Designing an antibody Fv against a Nocardia nuclear transport factor 2 family protein

Target sequence: MGAENYKQLMQTVFAELAQGRPARLFEIMADDCRWTVIGTTPWSGHHAGRQAIDDFVEMVDRRFTGRITSTADRFIAEGEYVVVQFHGHATTTEGRPYNNTYCWVCRLIDGKLRQITEYADTQLAMTTLFSS

Starting Fv: VH: EVQLQQSGPELVQPGASVKISCKTSGYSRYIYNMHWVKQSHGKSLEWIGGIKVDSGKASYKQSFKDKATLTVDKSSSTAYMELNSLTSEDSAVYYCATTSLVYWGQGTLVTVSA VL: DILLTQSPAILSVSPGERVSFSCRASQSVEQKLHWFQQRINGSPRLLIEYATLLLSGIPSRFSGSGSGTDFTLTINSVESEDIADYYCQQSYQLPLTFGSGTKLEIK

Predicted complex (target, then binder):
């Protein structure tokens, strides 16, 4: 299981995410996957297990209309880790653009995604998603 | 608008089974789980379990593992909960609710006759 | 399982008064604490998610605060339509759990 194989797996996931199709991402997630969002926003913290991740993704999706896309800018792989820098494109239900910049540190074990640590512009998140 | 429509009330005898349906309409792009919740008369809400809509994989509160069976029919956008071996303690209102518990069904009253 | 303790069991207030509902978790749930309203013969209605975020369509007189183990729902000026049971619920871990509820009565 080499880092190049994990890099290629994440490249297939982001090819679909660029088209707004998240199914491949969820297919490769382990049942005990942990998605950690950095910062102190209302959604920051650990979302552990597929049920919690699915709850989190639905809560996030309710804030947006139309297609949500994520376009990879760079993949870096070493050992069990693949780092993906990418930019997102989304529109809130109020019509505001939400085009954040992301870095995911992903850990893969036995061909399954076990961890995502999500870094992003938390100021943009607070001012666009959580301010009244 | 997302709406969850549950099947009607059930009056059943002890030892019987019942299957409650929950049909989603009004479209939700990201309903990934359907949850089921019990509310006995005059009491709080108790989570029974949840089922992933895409895979049919269910998880259960330990006390309901032998009582409830969750299924989903993706082609009809309908989730089901079957309760087996009913007793008077199973008399309650049962709700379905979406992944984040934002949208709820109207509830299905199950009455197990004495 | 995470136990959610709500107090008091019954709140009885006059219209226009400020009222607060307390929820305490047996362990930290971070901000994954949510508040529901249930009117008589009604389904639960989500008011506030993630401790502080008011859902669309919920009146601004409702607010939530807290993190970790101690949480508060506040109605800053109670109206007659607010007569209901109020529940907290955690989504930090499975099984999902609800508090025992607080009944709001209007004098």
């Amino acid at each position: 299981m080499g880092a190049e194989n994990y890099k290629q797996l994440m490249q297939t996931v982001f090819a679909e995410l660029a088209q707004g199709r998240p199914a491949r991402l969820f297919e490769i997630m382990a049942d005990d996957c942990r998605w950690t969002v950095i910062g102190t926003t209302p959604w920051s913290g650990h979302h552990a297990g597929r049920q919690a991740i699915d709850d989190f993704v639905e809560m996030v999706d309710r804030r947006f209309t139309g297609r949500i896309t994520s376009t990879a800018d760079r993949f870096i792989a070493e050992g069990e880790y693949v780092v993906v820098q990418f930019h997102g494109h989304a529109t809130t239900t109020e019509g505001r653009p939400y085009n954040n910049t992301y870095c995911w540190v992903c850990r893969l074990i036995d061909g399954k995604l076990r961890q995502i640590t999500e870094y992003a512009d938390t100021q943009l998140a607070m001012t666009t998603l959580f301010s009244s | 608008e997302v709406q969850l429509q549950q099947s009607g009330p059930e009056l059943v005898q002890p030892g019987a089974s019942v299957k409650i349906s929950c049909k989603t309409s009004g479209y939700s792009r990201y309903i990934y789980n359907m949850h089921w919740v019990k509310q006995s008369h005059g009491k709080s809400l108790e989570w029974i379990g949840g089922i992933k809509v895409d895979s049919g994989k269910a998880s259960y509160k330990q006390s309901f593992k032998d009582k409830a069976t969750l299924t989903v029919d993706k082609s009809s956008s309908t989730a089901y909960m079957e309760l087996n071996s009913l007793t008077s303690e199973d008399s309650a209102v049962y709700y379905c609710a979406t992944t984040s518990l934002v949208y709820w069904g109207q509830g299905t009253l199950v009455t197990v006759s004495a | 399982d995470i136990l959610l303790t709500q107090s008091p069991a019954i709140l009885s207030v006059s219209p226009g008064e400020r009222v607060s509902f307390s929820c305490r978790a047996s362990q930290s749930v971070e901000q994954k604490l949510h508040w529901f309203q249930q009117r008589i013969n009604g389904s639960p209605r989500l008011l506030i998610e993630y401790a502080t975020l008011l859902l669309s369509g919920i009146p601004s007189r409702f607010s939530g605060s807290g993190s970790g183990t101690d949480f508060t729902l506040t109605i800053n000026s109670v109206e007659s339509e607010d007569i209901a049971d109020y529940y907290c619920q955690q989504s930090y871990q499975l099984p999902l759990t609800f508090g025992s509820g607080t009944k709001l009565e209007i004098k």

The site centers on a helical stretch from Arg50 to Arg63, rich in charged residues but including Phe56, Val57 and Met59. Around it lie a loop and strand from Thr41 to His47, plus Phe26, Asp31 and Phe130. Antibody residues carry VH or VL, and all others belong to the target. Numbering is sequential along each chain, without an antibody scheme.

Every structure and binding outcome here is a computed estimate, and none has been measured. Each step is compared with the incumbent, the best design so far.

1. Is the VH K52R, VH D54E variant a stronger binder? Yes, it is predicted to be stronger, and it becomes the incumbent. In CDR-H2, VH Lys52 forms a salt bridge with Asp54. VH Arg52 instead packs against Arg50, despite their like charges. VH position 54 makes no lasting contact either way. Arginine's flat guanidinium group may suit this packing, but the two mutations share the credit.

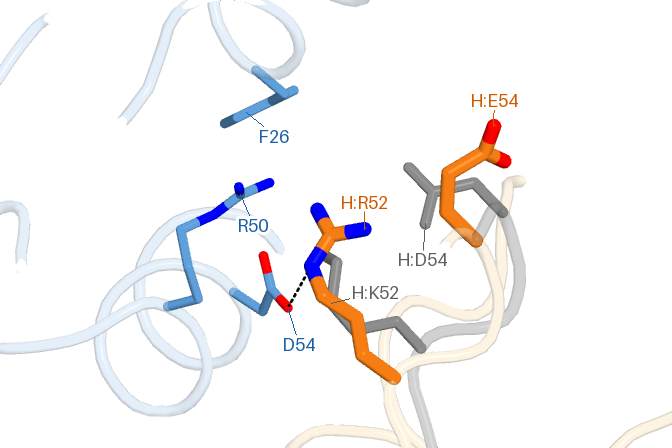
VH K52R and VH D54E near Phe26, Arg50 and Asp54, with old side chains gray, new ones orange and target residues blue. Each close-up shows one of several predicted models, with close polar atoms joined by dashes; the text follows the consensus of the predictions, so the two can differ.

2. Would you keep or drop the variant with VH V102F, VL Y50F and VL T52N? Drop it; predicted binding suffers. The phenylalanines preserve their predecessors' packing, VH 102 on Arg62 and VL 50 on Met59, while VL Asn52 loses a faint touch on Pro42. Elsewhere, VH Asn33 and VH Thr99 let go of Asp54, which may outweigh new contacts with Glu58 and Gly66.

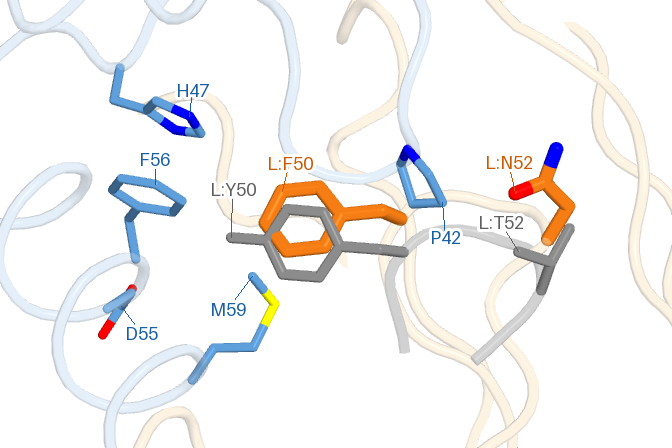
VL Y50F and VL T52N with Pro42, His47, Asp55, Phe56 and Met59.

3. What is the net effect of VL E49D with VL L55I? A net loss in predicted binding. The framework residue VL Glu49 packs on Met59 and pairs with both Arg62 and Arg63. Aspartate, one carbon shorter, retains only the Arg62 bridge. VL 55 merely grazes Arg62 in either form, so lost reach is the likelier cause.

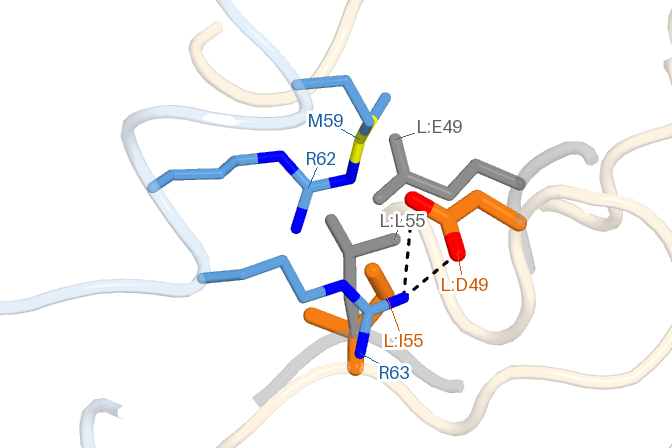
VL E49D and VL L55I with Met59, Arg62 and Arg63.

4. Could VH R29E, VL K32H and VL L94H give a tighter hold? No, the modelled hold stays similar, and the incumbent stands. VH Glu29 gives up the arginine's contacts with Asp61. VL His32 bonds to the backbone of Ser44 where lysine bonds to that of His46, and VL 94 still rests on Gln51. New contacts from VH Tyr32 to Glu58 and Asp61 may offset the losses.

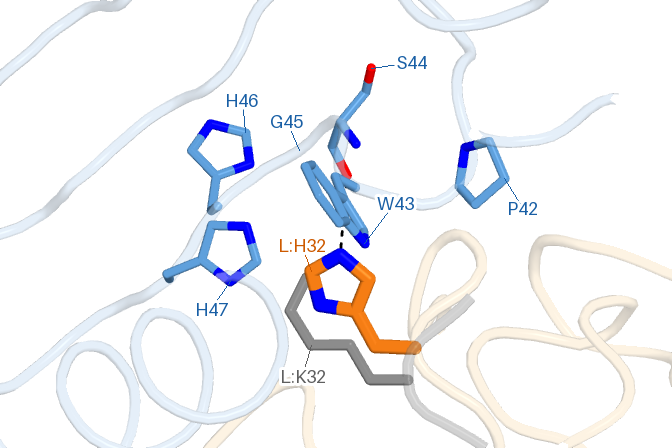
VL K32H beside the target segment from Pro42 to His47.

5. Is the VH S100L variant a stronger binder? Yes, far stronger in the prediction, and it takes over as incumbent. In CDR-H3, VH Ser100 hydrogen-bonds to Asp55 and Glu58. Leucine keeps the bond from its own backbone to Asp55 and packs against Asp55 and Met59. Covering the nonpolar methionine appears to be worth more than serine's polar contacts. VH Arg29 also gains a salt bridge with Glu58, and VH Ile31 reaches Phe26.

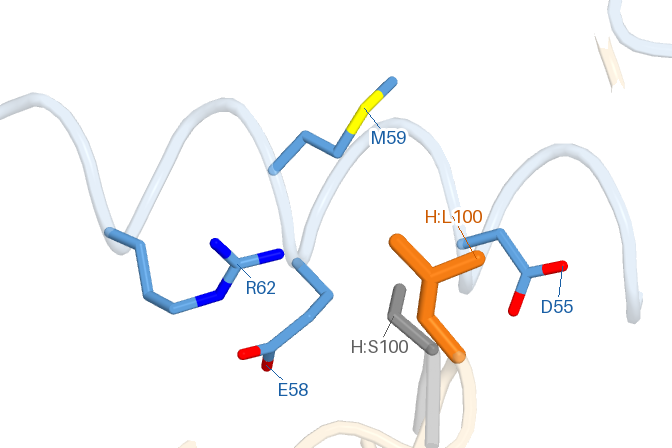
VH S100L with Asp55, Glu58, Met59 and Arg62.

6. Would you keep or drop the VH I31P, VH R52D variant? Drop it; predicted binding suffers badly. In the incumbent, VH Ile31 packs on Phe26 and Asp54, while VH Arg52 lies against Arg50 and now bridges to Asp54. The variant has no reliable pose from which to read contacts. Aspartate could repel Asp54, and proline could distort CDR-H1.

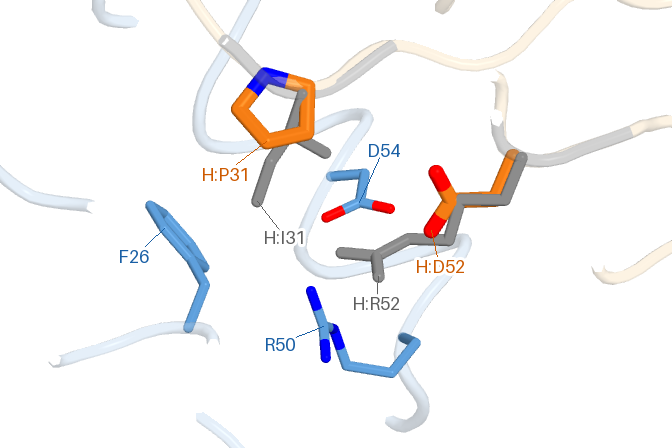
VH R52D and VH I31P with Phe26, Arg50 and Asp54.

7. What is the net effect of VH Y30F, VH L100F and VL E30S? A large predicted loss, so all are discarded. VH Phe100 still packs on Asp55 but loses Met59, and the Fv shifts. VH 30 moves from Ala23 to Pro22 and Asp61, while VL 30 remains marginal. The ring may fit less well than leucine, though its effect is not isolated.

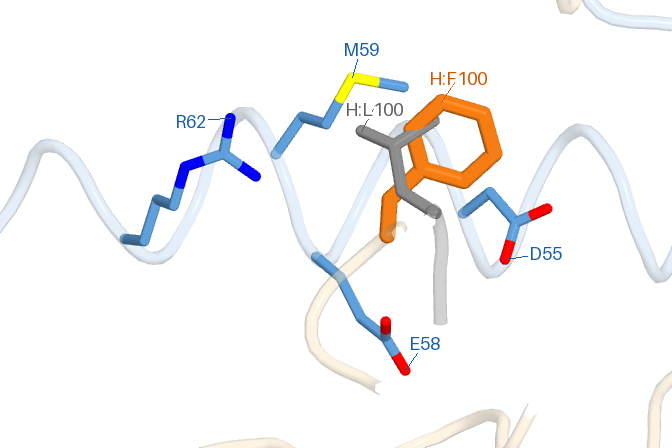
VH L100F with Asp55, Glu58, Met59 and Arg62.

8. Could VL Y92S give a tighter hold? No, the expected hold is similar, and the tyrosine stays. Neither side chain at this CDR-L3 position makes a stable contact with the target, which probably explains why removing a whole ring matters so little.

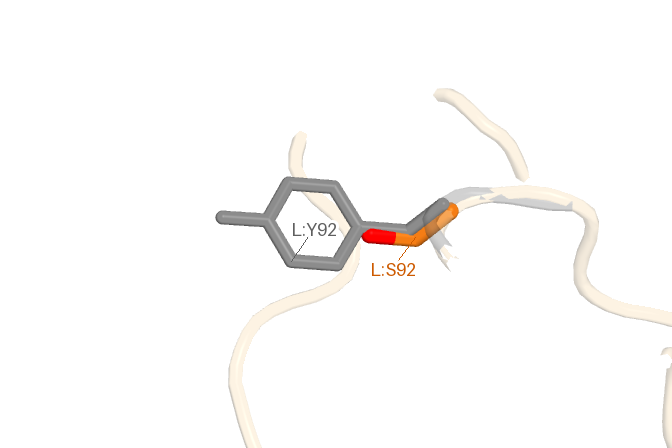
VL Y92S, with no target residue near enough to draw.

9. Is the VH R52Q variant a stronger binder? No, it is predicted to be much weaker. Neutral glutamine only brushes Arg50 and Asp54, where arginine packs on one and pairs with the other. The pose shifts, and VH Asn33 loses its bond to Asp54. This lone mutation suggests that arginine's reach and charge outweigh any repulsion from Arg50, so it is retained.

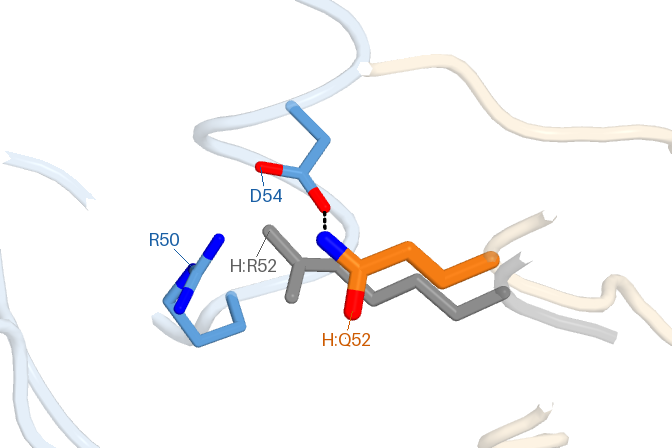
VH R52Q with Arg50 and Asp54.

10. Would you keep or drop the variant with VH N33Y, VH T99R and VL Y50V? Drop it; modelled binding falls sharply. VH Tyr33 packs on Gln51 and Asp54 but lacks asparagine's hydrogen bond. VH Arg99 abandons threonine's seat on Asp54, Asp55 and Glu58, pairing with Asp61 beside the like-charged Arg62. VL Val50 keeps Met59 and trades His47 for Pro42. The Fv shifts, perhaps because arginine is too long for that seat.

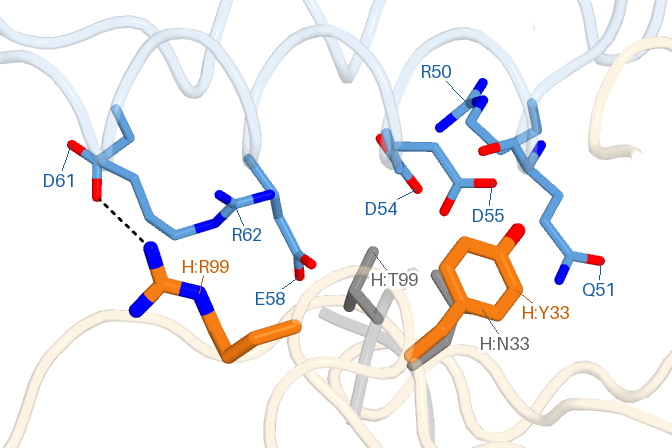
VH T99R and VH N33Y along the helix from Arg50 to Arg62.

11. What is the net effect of VH I31F with VL E30R? A large loss in predicted binding, and the incumbent remains. VH Ile31 sits against Phe26 and Asp54, whereas VL Glu30 hardly reaches His46. A ring might crowd the first spot, and the charge reversal might disturb the second. With no dependable pose for the variant, contacts cannot decide between them.

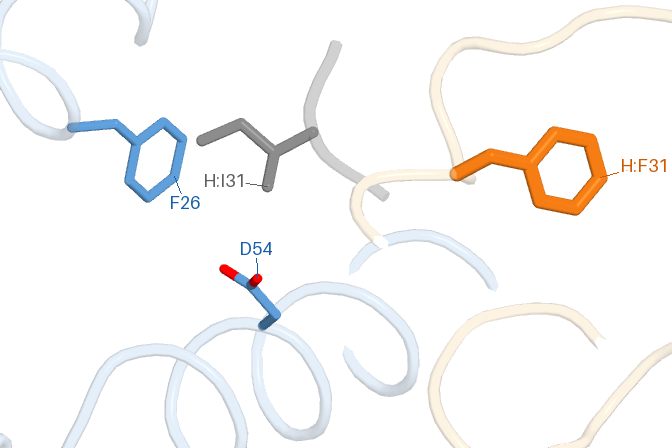
VH I31F with Phe26 and Asp54, the variant overlaid on the incumbent's pose.

12. Could VH L100N, VL K32N and VL E49N give a tighter hold? No, a far looser one is predicted, with no convincing pose. The mutations remove the leucine and glutamate that pack on Met59, the charge that pairs with Arg62, and the lysine that bonds to the His46 backbone. Short, neutral asparagines probably cannot fill all these roles, so none is adopted.

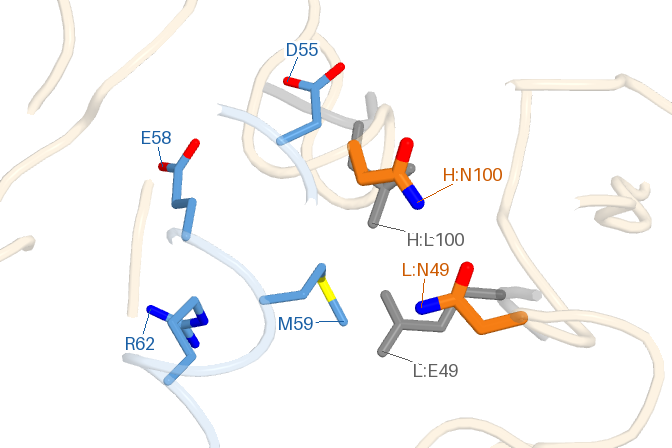
VH L100N and VL E49N with Asp55, Glu58, Met59 and Arg62.

13. Is the variant with VH Y30P, VH N33W and VL K32I a stronger binder? Yes, it is computed to be stronger, and it replaces the incumbent. VH Trp33 hydrogen-bonds to Asp54, as asparagine does, and adds packing on Gln51 and Asp54. VH Pro30 loses tyrosine's contact with Ala23, and VL Ile32 loses lysine's bond to His46. VH Tyr32 gains contacts with Asp54, Val57 and Asp61, while VH Arg52 loses its Asp54 bridge. Tryptophan's combination of a broad ring and an NH donor plausibly drives the gain, but it is never tested alone.

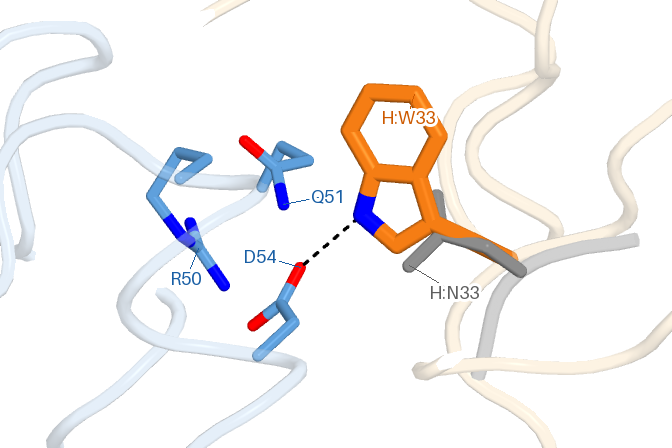
VH N33W with Arg50, Gln51 and Asp54.

14. Would you keep or drop the VL Y50F variant? Either way; predicted binding barely moves, so the incumbent stays. Phenylalanine loses tyrosine's hydrogen bond to the Phe56 backbone but still packs on Met59, and VH Leu100 gains contact with Glu58. The hydroxyl appears dispensable here.

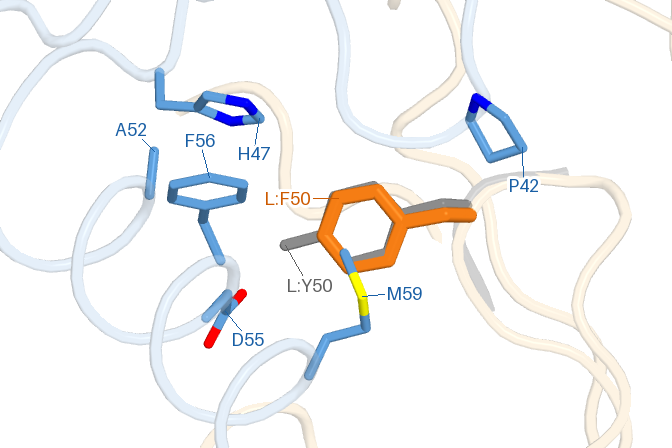
VL Y50F with Pro42, His47, Ala52, Asp55, Phe56 and Met59.

The best design comes from step 13 and carries VH Y30P, N33W, K52R, D54E and S100L, with VL K32I. It is predicted to bind far better than the start, and its interface is modelled with confidence.

Final Fv: VH: EVQLQQSGPELVQPGASVKISCKTSGYSRPIYWMHWVKQSHGKSLEWIGGIRVESGKASYKQSFKDKATLTVDKSSSTAYMELNSLTSEDSAVYYCATTLLVYWGQGTLVTVSA VL: DILLTQSPAILSVSPGERVSFSCRASQSVEQILHWFQQRINGSPRLLIEYATLLLSGIPSRFSGSGSGTDFTLTINSVESEDIADYYCQQSYQLPLTFGSGTKLEIK

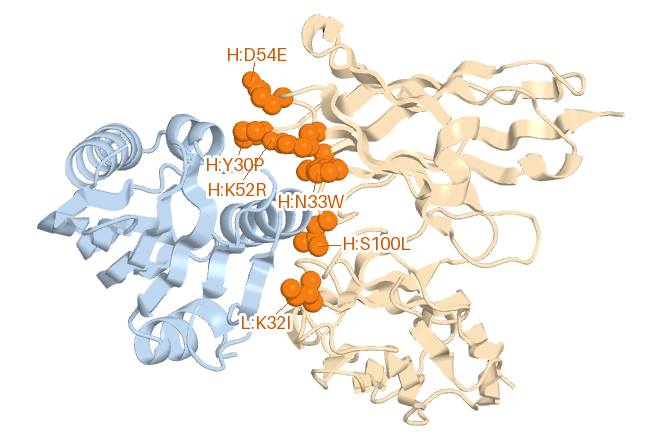
The final complex, with the target pale blue, the Fv pale orange and side chains that differ from the start as orange spheres.

The predictions favor a binder that covers the helix with nonpolar surface while meeting its charges. The clearest preferences are leucine at VH 100, against Asp55 and Met59, and arginine at VH 52, which ends up packed on Arg50 and paired with Asp31. Met59 also meets a ring at VL 50, either tyrosine or phenylalanine, and a glutamate at VL 49 that reaches Arg62. On evidence from combined mutations, the acidic face around Asp54 suits a hydrogen-bonding ring at VH 33 and a compact threonine at VH 99. VL 92, by contrast, tolerates a much smaller side chain.

The predictions argue against giving up the positive charge at VH 52. Less certainly, they disfavor shortening VL 49, phenylalanine or asparagine at VH 100, proline or phenylalanine at VH 31, and arginine at VH 99.